# Mutating a nanobody against ribonuclease VapC

Target, ribonuclease VapC from an Actinomycetes bacterium (possibly just one domain): MIIYCDSSVLLKRVLDEAGAAEFRSQFQGFIDGGTALATSALGELEVSRVCRRHFGDEGLEDARAALEDIAIMAVSDAILRNAADIPHRHLRSADAIHVASAFTLRADLVLTEDRQMRTACEELGLPVG

Starting binder, a 126-residue nanobody: EVQLQASGGGLVQAGGSLRLSCAASGRTSKIGVIAWFRQAPGKEREFVTAIIWINGSTSYTDSVKGRFTISRDNAKNTVYLEMNSLKPEDTAVYYCATGRYFDYERLSDPSFYDYWGQGTQVTVSS

This is the structural model for those sequences.
Amino acid sequence: MIIYCDSSVLLKRVLDEAGAAEFRSQFQGFIDGGTALATSALGELEVSRVCRRHFGDEGLEDARAALEDIAIMAVSDAILRNAADIPHRHLRSADAIHVASAFTLRADLVLTEDRQMRTACEELGLPVG
Amino acid sequence: EVQLQASGGGLVQAGGSLRLSCAASGRTSKIGVIAWFRQAPGKEREFVTAIIWINGSTSYTDSVKGRFTISRDNAKNTVYLEMNSLKPEDTAVYYCATGRYFDYERLSDPSFYDYWGQGTQVTVSS
């Protein structure tokens, strides 16, 4: 089983948000079950930028924690082309890169809270959680 | 930083077998892919095989398909290359390499890999 996570989902591992404790428990269940977890290099960038905004220069350690046990897919030229071709009208470029990455990975599940990304995944036959 | 130690090379007669190991240490949670490359004297380094860490997907150059098998041991952070039906043209220094990212389209590109092991000599006599 391969799960693709966007940055907002990964950030729940290190930010004190509503529902974070329940998510961390569920997420640890995936890790303990040997589930393959992935994001893109864009997701790594987004996590790093948010952690720096929240925690300052020391946010590097929080970003590393959010990305622990997460495989990172490169953003290739093919990913960018595929992202550009997603027909969903309102999907912004960053979200399109995530959707294209999850599709290329053949993810069994996409974890995201973004409604546009969820809709685009469903239209491509990618299950959302 | 990830350190790689390749081992298991040696001298073998044509038709024989060897098993290479690539042991990773350091920040091993950052391994996305491990690959084997080889370089014969006077030739460019060439791709042999790769394994994507999260799902075990493998890729092989055509000349080794059916003869070589790459596998991983997650608990030991080690990758193995089982080499069967060896030929004199398999003679080379074998290097393992790793990248933090993985890219299905760039597995054979040596510039894609961040860290390289020292290499282990494989010699196949005719």

The site centred on the target's Ala71–Met73 strand, with helical Glu44 on one side and Ile2, Ala36, Thr104 and Leu105 on the other. At the start, the binder's CDR3 lay along that strand and CDR2 touched the neighbouring nonpolar surface. Numbering is sequential along each chain, with no antibody scheme applied.

All structures and effects here were computed, and none was measured. Each candidate was built on, and compared with, the best design so far, called the template.

## The nonpolar patch and the loops around it

The first candidate, Y104F in CDR3, was predicted to bind no differently. The binder's Tyr104 had rested against the target's Met73 and Thr104, whereas Phe only grazed Thr104. Small shifts elsewhere, including binder Ser29 reaching target Asp69, may have compensated. The hydroxyl looked dispensable, but the template kept Tyr.

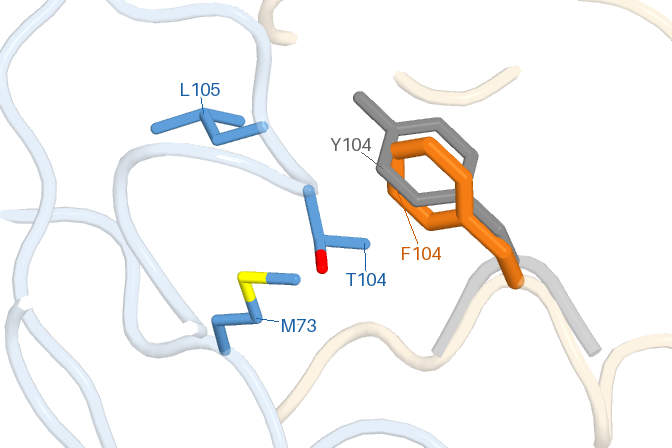
Y104F beside target Met73, Thr104 and Leu105, with the old side chain gray, the new one orange and target residues blue. The close-ups each come from a single predicted structure, whose polar contacts are dashed; only those that persist from model to model count as bonds in the text.

As for I54S in CDR2, the binder ended up with far worse predicted binding. Ile54 had covered the target's Ala36, Ala38 and Ala71, while Ser only brushed Leu37 and Ala71. In this template, the branched hydrocarbon apparently supplied packing that a small polar group could not replace. Ile stayed.

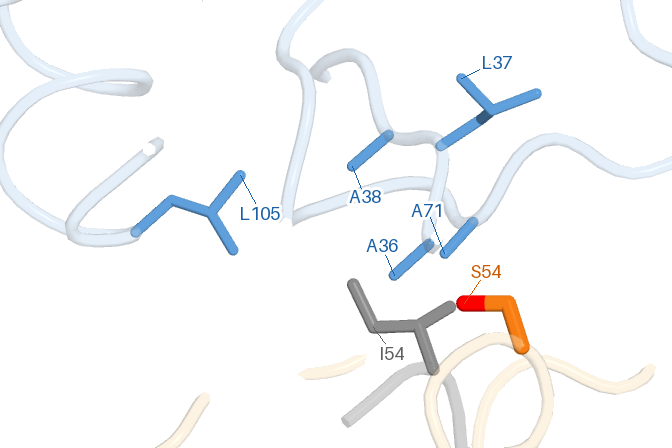
I54S with target Ala36, Leu37, Ala38, Ala71 and Leu105.

When I31L was applied to CDR1, predicted binding went up. Neither side chain made steady contact with the target, so the contacts did not explain the gain, though an effect on loop shape was possible. Leu31 entered the template.

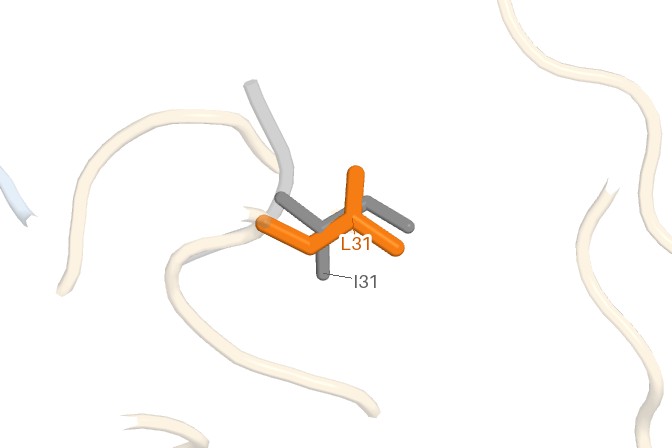
I31L, with no target residue near enough to draw.

## CDR3 along the target strand

Once Y101K/D103F/E105L was made, the modelled interaction was severely undermined, and no reliable pose emerged. The binder's Tyr101 had hydrogen-bonded to target Glu44 and leaned on Ile72, Asp103 had sat against Ala74, and Glu105 had skimmed the region around Ser76. Lys might have seemed a natural partner for Glu44, but it lacks a flat packing face. No single mutation could be blamed, and all were dropped.

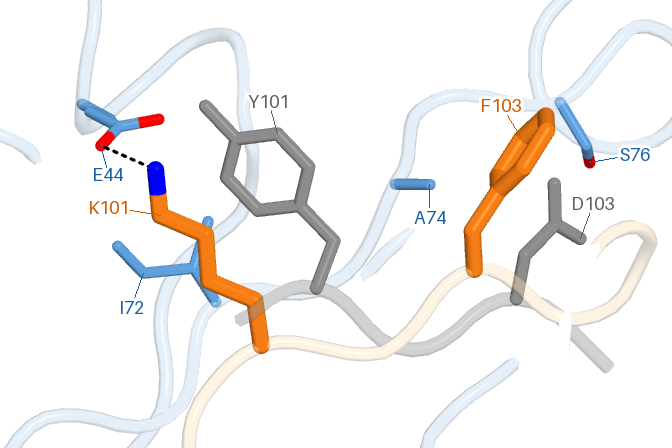
Y101K and D103F with target Glu44, Ile72, Ala74 and Ser76.

Predicted affinity decreased following F102W. The binder's Phe102 had fitted against target Ala71, Ile72, Met73 and Leu105, while its backbone hydrogen-bonded to those of Ile72 and Ala74. Trp kept the packing but lost the bond to Ile72, and binder Glu105 came close to the similarly charged target Asp77. The larger ring probably disturbed the backbone pairing in this template, so Phe stayed.

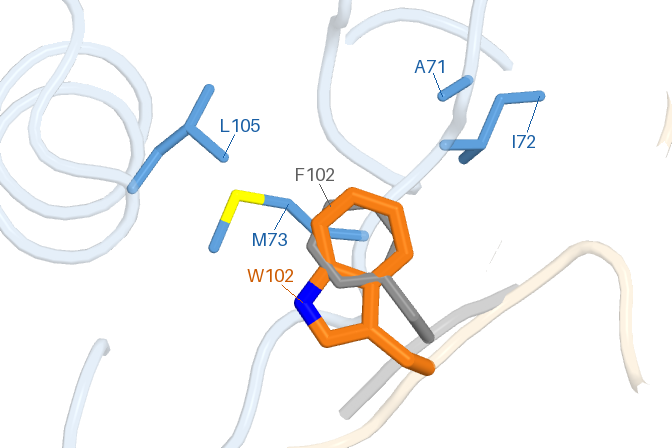
F102W with target Ala71, Ile72, Met73 and Leu105.

R100Y/Y101S/F102A seemed to diminish affinity sharply in the prediction, leaving no dependable pose. It removed the binder's Arg100 salt bridge to target Glu44 and both aromatic rings flanking the target strand. Ser and Ala were presumably too small to cover that surface, although the three effects could not be separated. The template was unchanged.

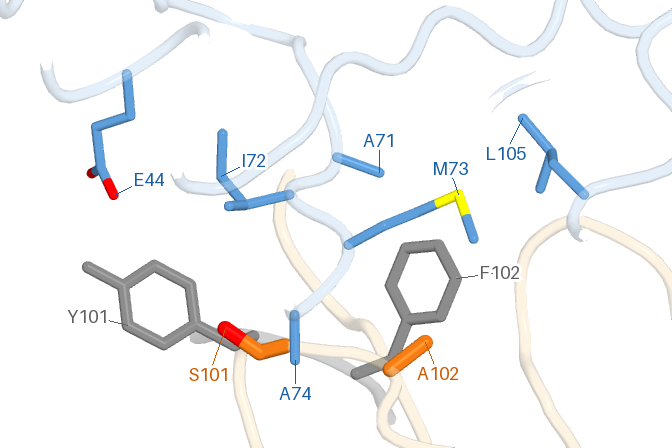
F102A and Y101S with target Glu44, Ala71, Ile72, Met73, Ala74 and Leu105.

## The acidic loop and the adjoining strand

K30G in CDR1 made the binder a better predicted partner for the target. Lys30 had lain across the target's Asp69, Ile70 and Ala71, which Gly hardly reached. However, binder Arg27 now formed a salt bridge with target Glu68, and binder Ser29 hydrogen-bonded to Asp69.

Removing the long side chain plausibly let CDR1 settle against this acidic loop. The gain came despite losing the Arg100 bridge to target Glu44 and the Phe102 contact with target Ala71. Gly30 was carried forward.

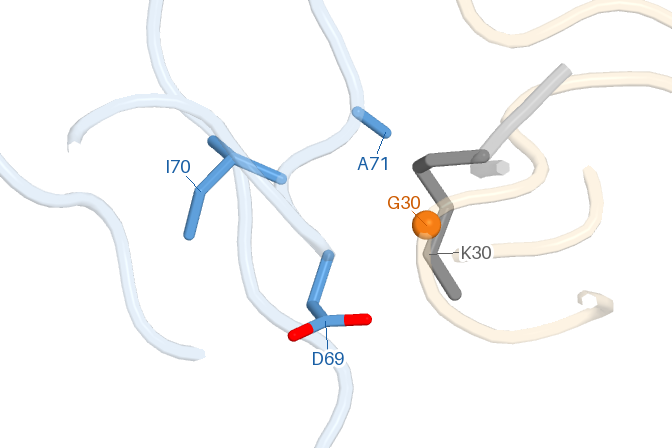
K30G with target Asp69, Ile70 and Ala71.

As for F102W on this new template, the binder was predicted to bind about as well as before. This time Trp kept the backbone bonds to both target Ile72 and Ala74, and added contact with Ala71. Binder Glu105 again approached target Asp77, so the preserved pairing seemed a likelier explanation for the difference between the two Trp candidates. With no clear benefit, Phe remained.

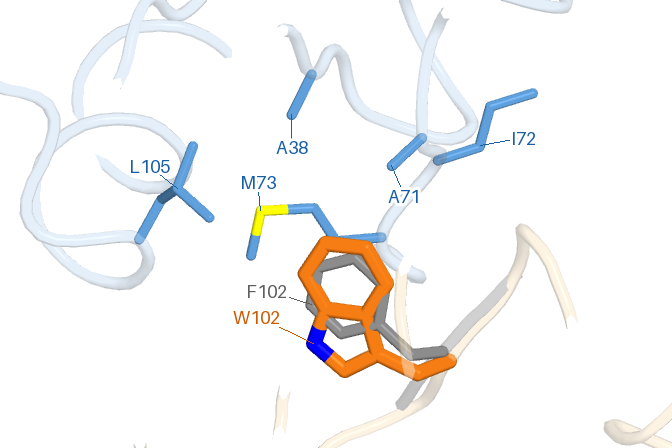
F102W with target Ala38, Ala71, Ile72, Met73 and Leu105.

With S29N/G30K/E105S applied, predicted binding went down. Asn29 lost the hydrogen bond to target Asp69 and only grazed Arg64, while Ser105 made less contact with target Ser76 than Glu had. Lys30 regained its old packing, and binder Arg27 lost its bridge to target Glu68. This fitted the idea that Lys30 held CDR1 in a less useful position, though the other mutations could have contributed. None was kept.

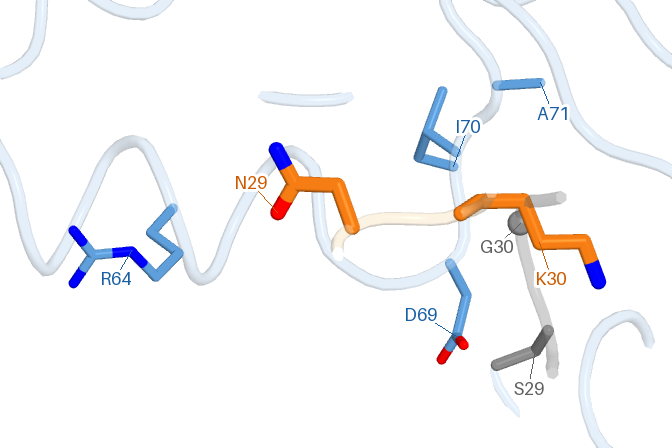
G30K and S29N with target Arg64, Asp69, Ile70 and Ala71.

Once G32P/Y101R/Y104Q was introduced, the computed interaction was weakened. Each new residue found a partner: Pro32 met target Ala71, Arg101 formed a salt bridge with target Glu44, and Gln104 hydrogen-bonded to the backbone of target Thr104. But the aromatic packing on Glu44 and Met73 was gone, and binder Ile54 slipped off target Ala71 and Leu105. The new polar bonds may not have repaid the lost packing, or Pro may have strained CDR1. The template stood.

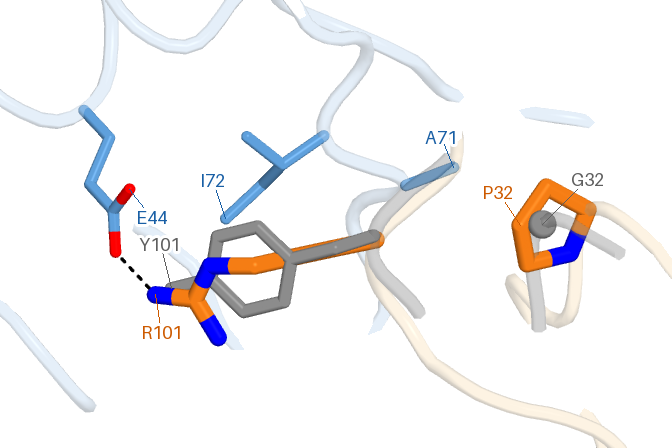
Y101R and G32P with target Glu44, Ala71 and Ile72.

## CDR2 and the surface around target Ile2 and Leu105

Following L31F/N55D/F102L, predicted affinity fell. Phe31, like Leu, only skimmed target Ala71. The binder's Asn55 had hydrogen-bonded to the backbone of target Leu105, and had used its own backbone to bond to Arg106. Asp, whose charged side chain cannot donate a hydrogen bond, lost both interactions. Leu102 preserved the backbone pairing but packed only on target Met73. Either loss could have mattered, and the candidate was set aside.

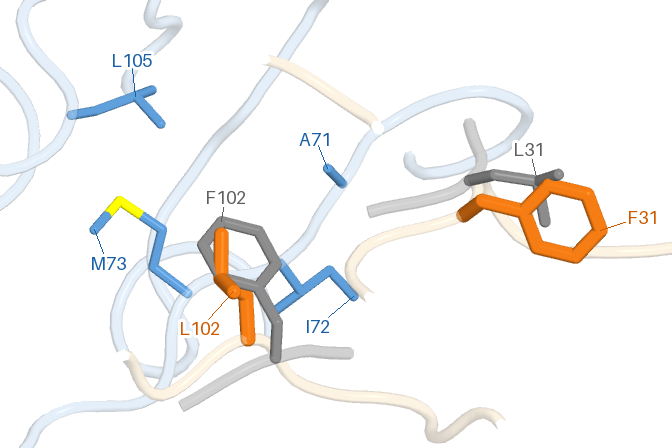
F102L and L31F with target Ala71, Ile72, Met73 and Leu105.

V33A/I54S/Y104F appeared to enhance affinity in the model. Position 33 had no steady target contact before or after. Ser54 retained only target Ile2, giving up Ala36, Ala71 and Leu105. Meanwhile, Phe104 added target Leu105 to its contacts with Met73 and Thr104, and Phe102 regained target Ala71.

I54S alone had been very costly in the starting design, so its surroundings evidently mattered. Smaller residues at 33 and 54 may have let CDR3 sit more snugly, but this candidate could not apportion credit. All three mutations joined the template.

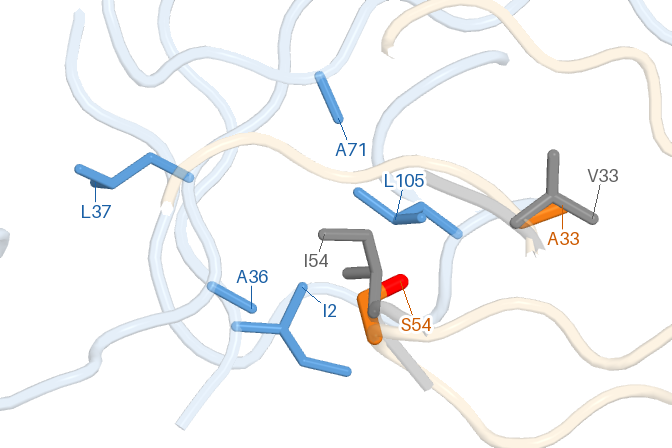
I54S and V33A with target Ile2, Ala36, Leu37, Ala71 and Leu105.

N55L made the binder worse in predicted binding. Leu packed against target Ile2 and Leu105, but the hydrogen bonds to Leu105 and Arg106 vanished. The effect reached CDR1, where Arg27 lost its bridges to target Glu68 and Asp69 and approached the positively charged Arg64. Together with the Asp variant, this suggested that the neutral amide helped fix the binder's orientation. Asn55 was retained.

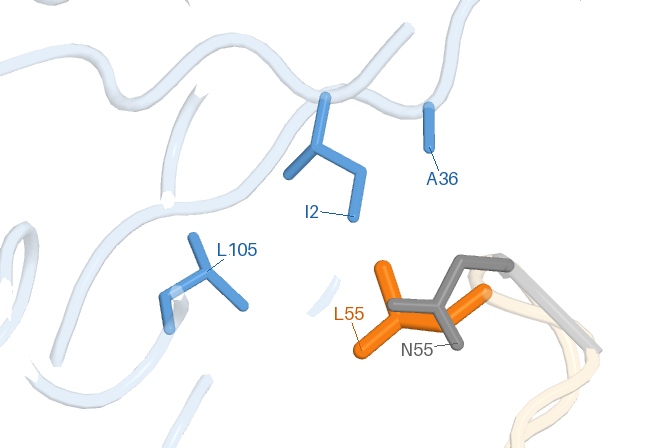
N55L with target Ile2, Ala36 and Leu105, the old binder overlaid on the new pose.

As for the reversal S54I, the binder ended up with poorer predicted binding. Ile traded the contact with target Ile2 for Ala36 and Leu105, and neighbouring Asn55 stopped packing on target Arg106. This single mutation showed that the model preferred Ser in the current template, opposite to its preference at the start. Perhaps, with the loops rearranged, Ile now crowded its neighbour. Ser54 stayed.

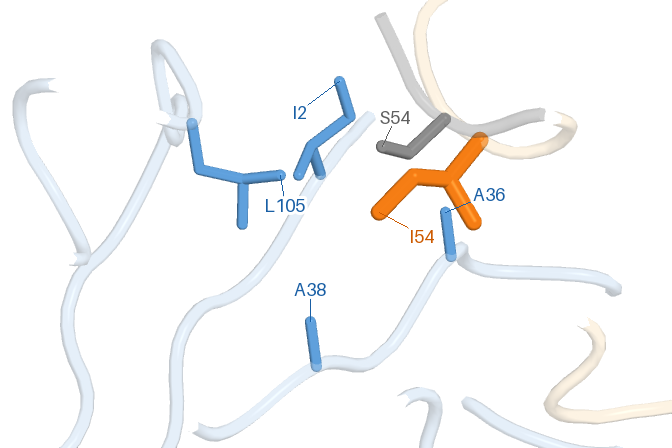
S54I with target Ile2, Ala36, Ala38 and Leu105.

## The outer edge of CDR3

When F104P was applied, predicted binding stayed flat. Pro kept the contact with target Met73 but gave up Thr104 and Leu105. The extra reach of an aromatic ring was therefore probably worth little here, or was offset by Pro stiffening the loop. The template kept Phe104.

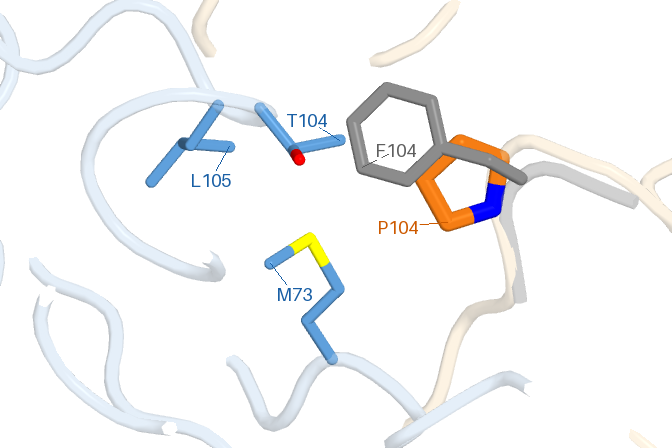
F104P with target Met73, Thr104 and Leu105.

Once D103I was made, the predicted interaction was undermined. Ile touched target Ser76 as well as Ala74, and binder Glu105 gained a hydrogen bond to Ser76, but Phe102 lost target Ala71. A branched hydrophobic residue may have nudged its more important neighbour out of place. Asp103 was kept.

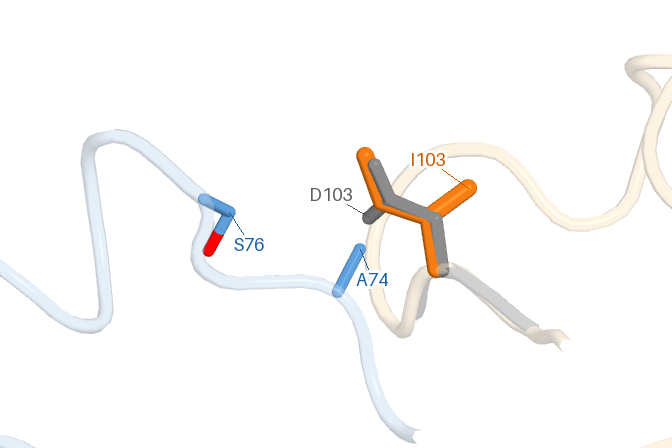
D103I with target Ala74 and Ser76.

## What this target wants from a binder

The best design carried K30G/I31L/V33A/I54S/Y104F. Its predicted binding was far better than that of the start, and its interface was modelled with confidence.

Final sequence: EVQLQASGGGLVQAGGSLRLSCAASGRTSGLGAIAWFRQAPGKEREFVTAIIWSNGSTSYTDSVKGRFTISRDNAKNTVYLEMNSLKPEDTAVYYCATGRYFDFERLSDPSFYDYWGQGTQVTVSS

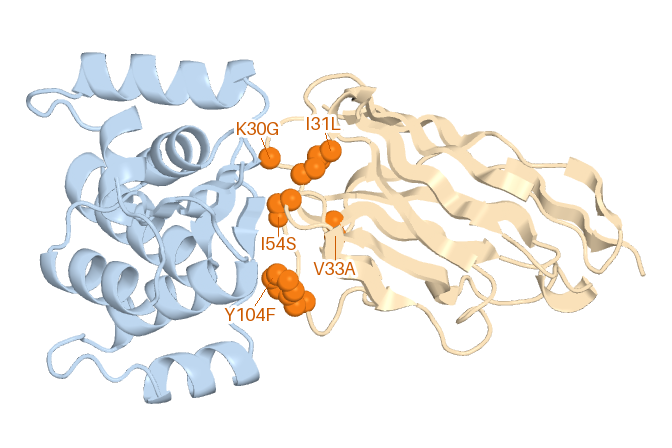
The final complex, with the target pale blue, the binder pale orange and the side chains that differ from the start as orange spheres.

The predictions favored a CDR3 paired backbone to backbone with target Ile72 and Ala74. Arg100 joined that pairing and also bonded to the backbones of target Leu67 and Ile70. Tyr101 supplied a ring for packing and a hydrogen bond to target Glu44, while Phe102 covered the nonpolar surface from target Ala71 to Leu105. Trp at 102 was tolerated only when the pairing survived. Asp was preferred to Ile at 103, and position 104 accepted Tyr, Phe or Pro near target Met73.

On one flank, the models favored Arg27 and Ser29 facing the target's acidic Glu68 and Asp69, with Gly at 30 and, for unclear reasons, Leu at 31. On the other, they favored the hydrogen-bonding Asn55 against target Leu105 and Arg106. Position 54 depended on context, with Ile preferred at the start and Ser in the final background containing Ala33.

The predictions argued against stripping the CDR3 aromatics, restoring Lys30, or replacing Asn55 with a hydrophobic residue. They also gave no reason to chase a salt bridge to target Glu44, which appeared in several weaker candidates. Added contacts tended not to help when they disturbed the strand pairing or the flanking hydrogen bonds.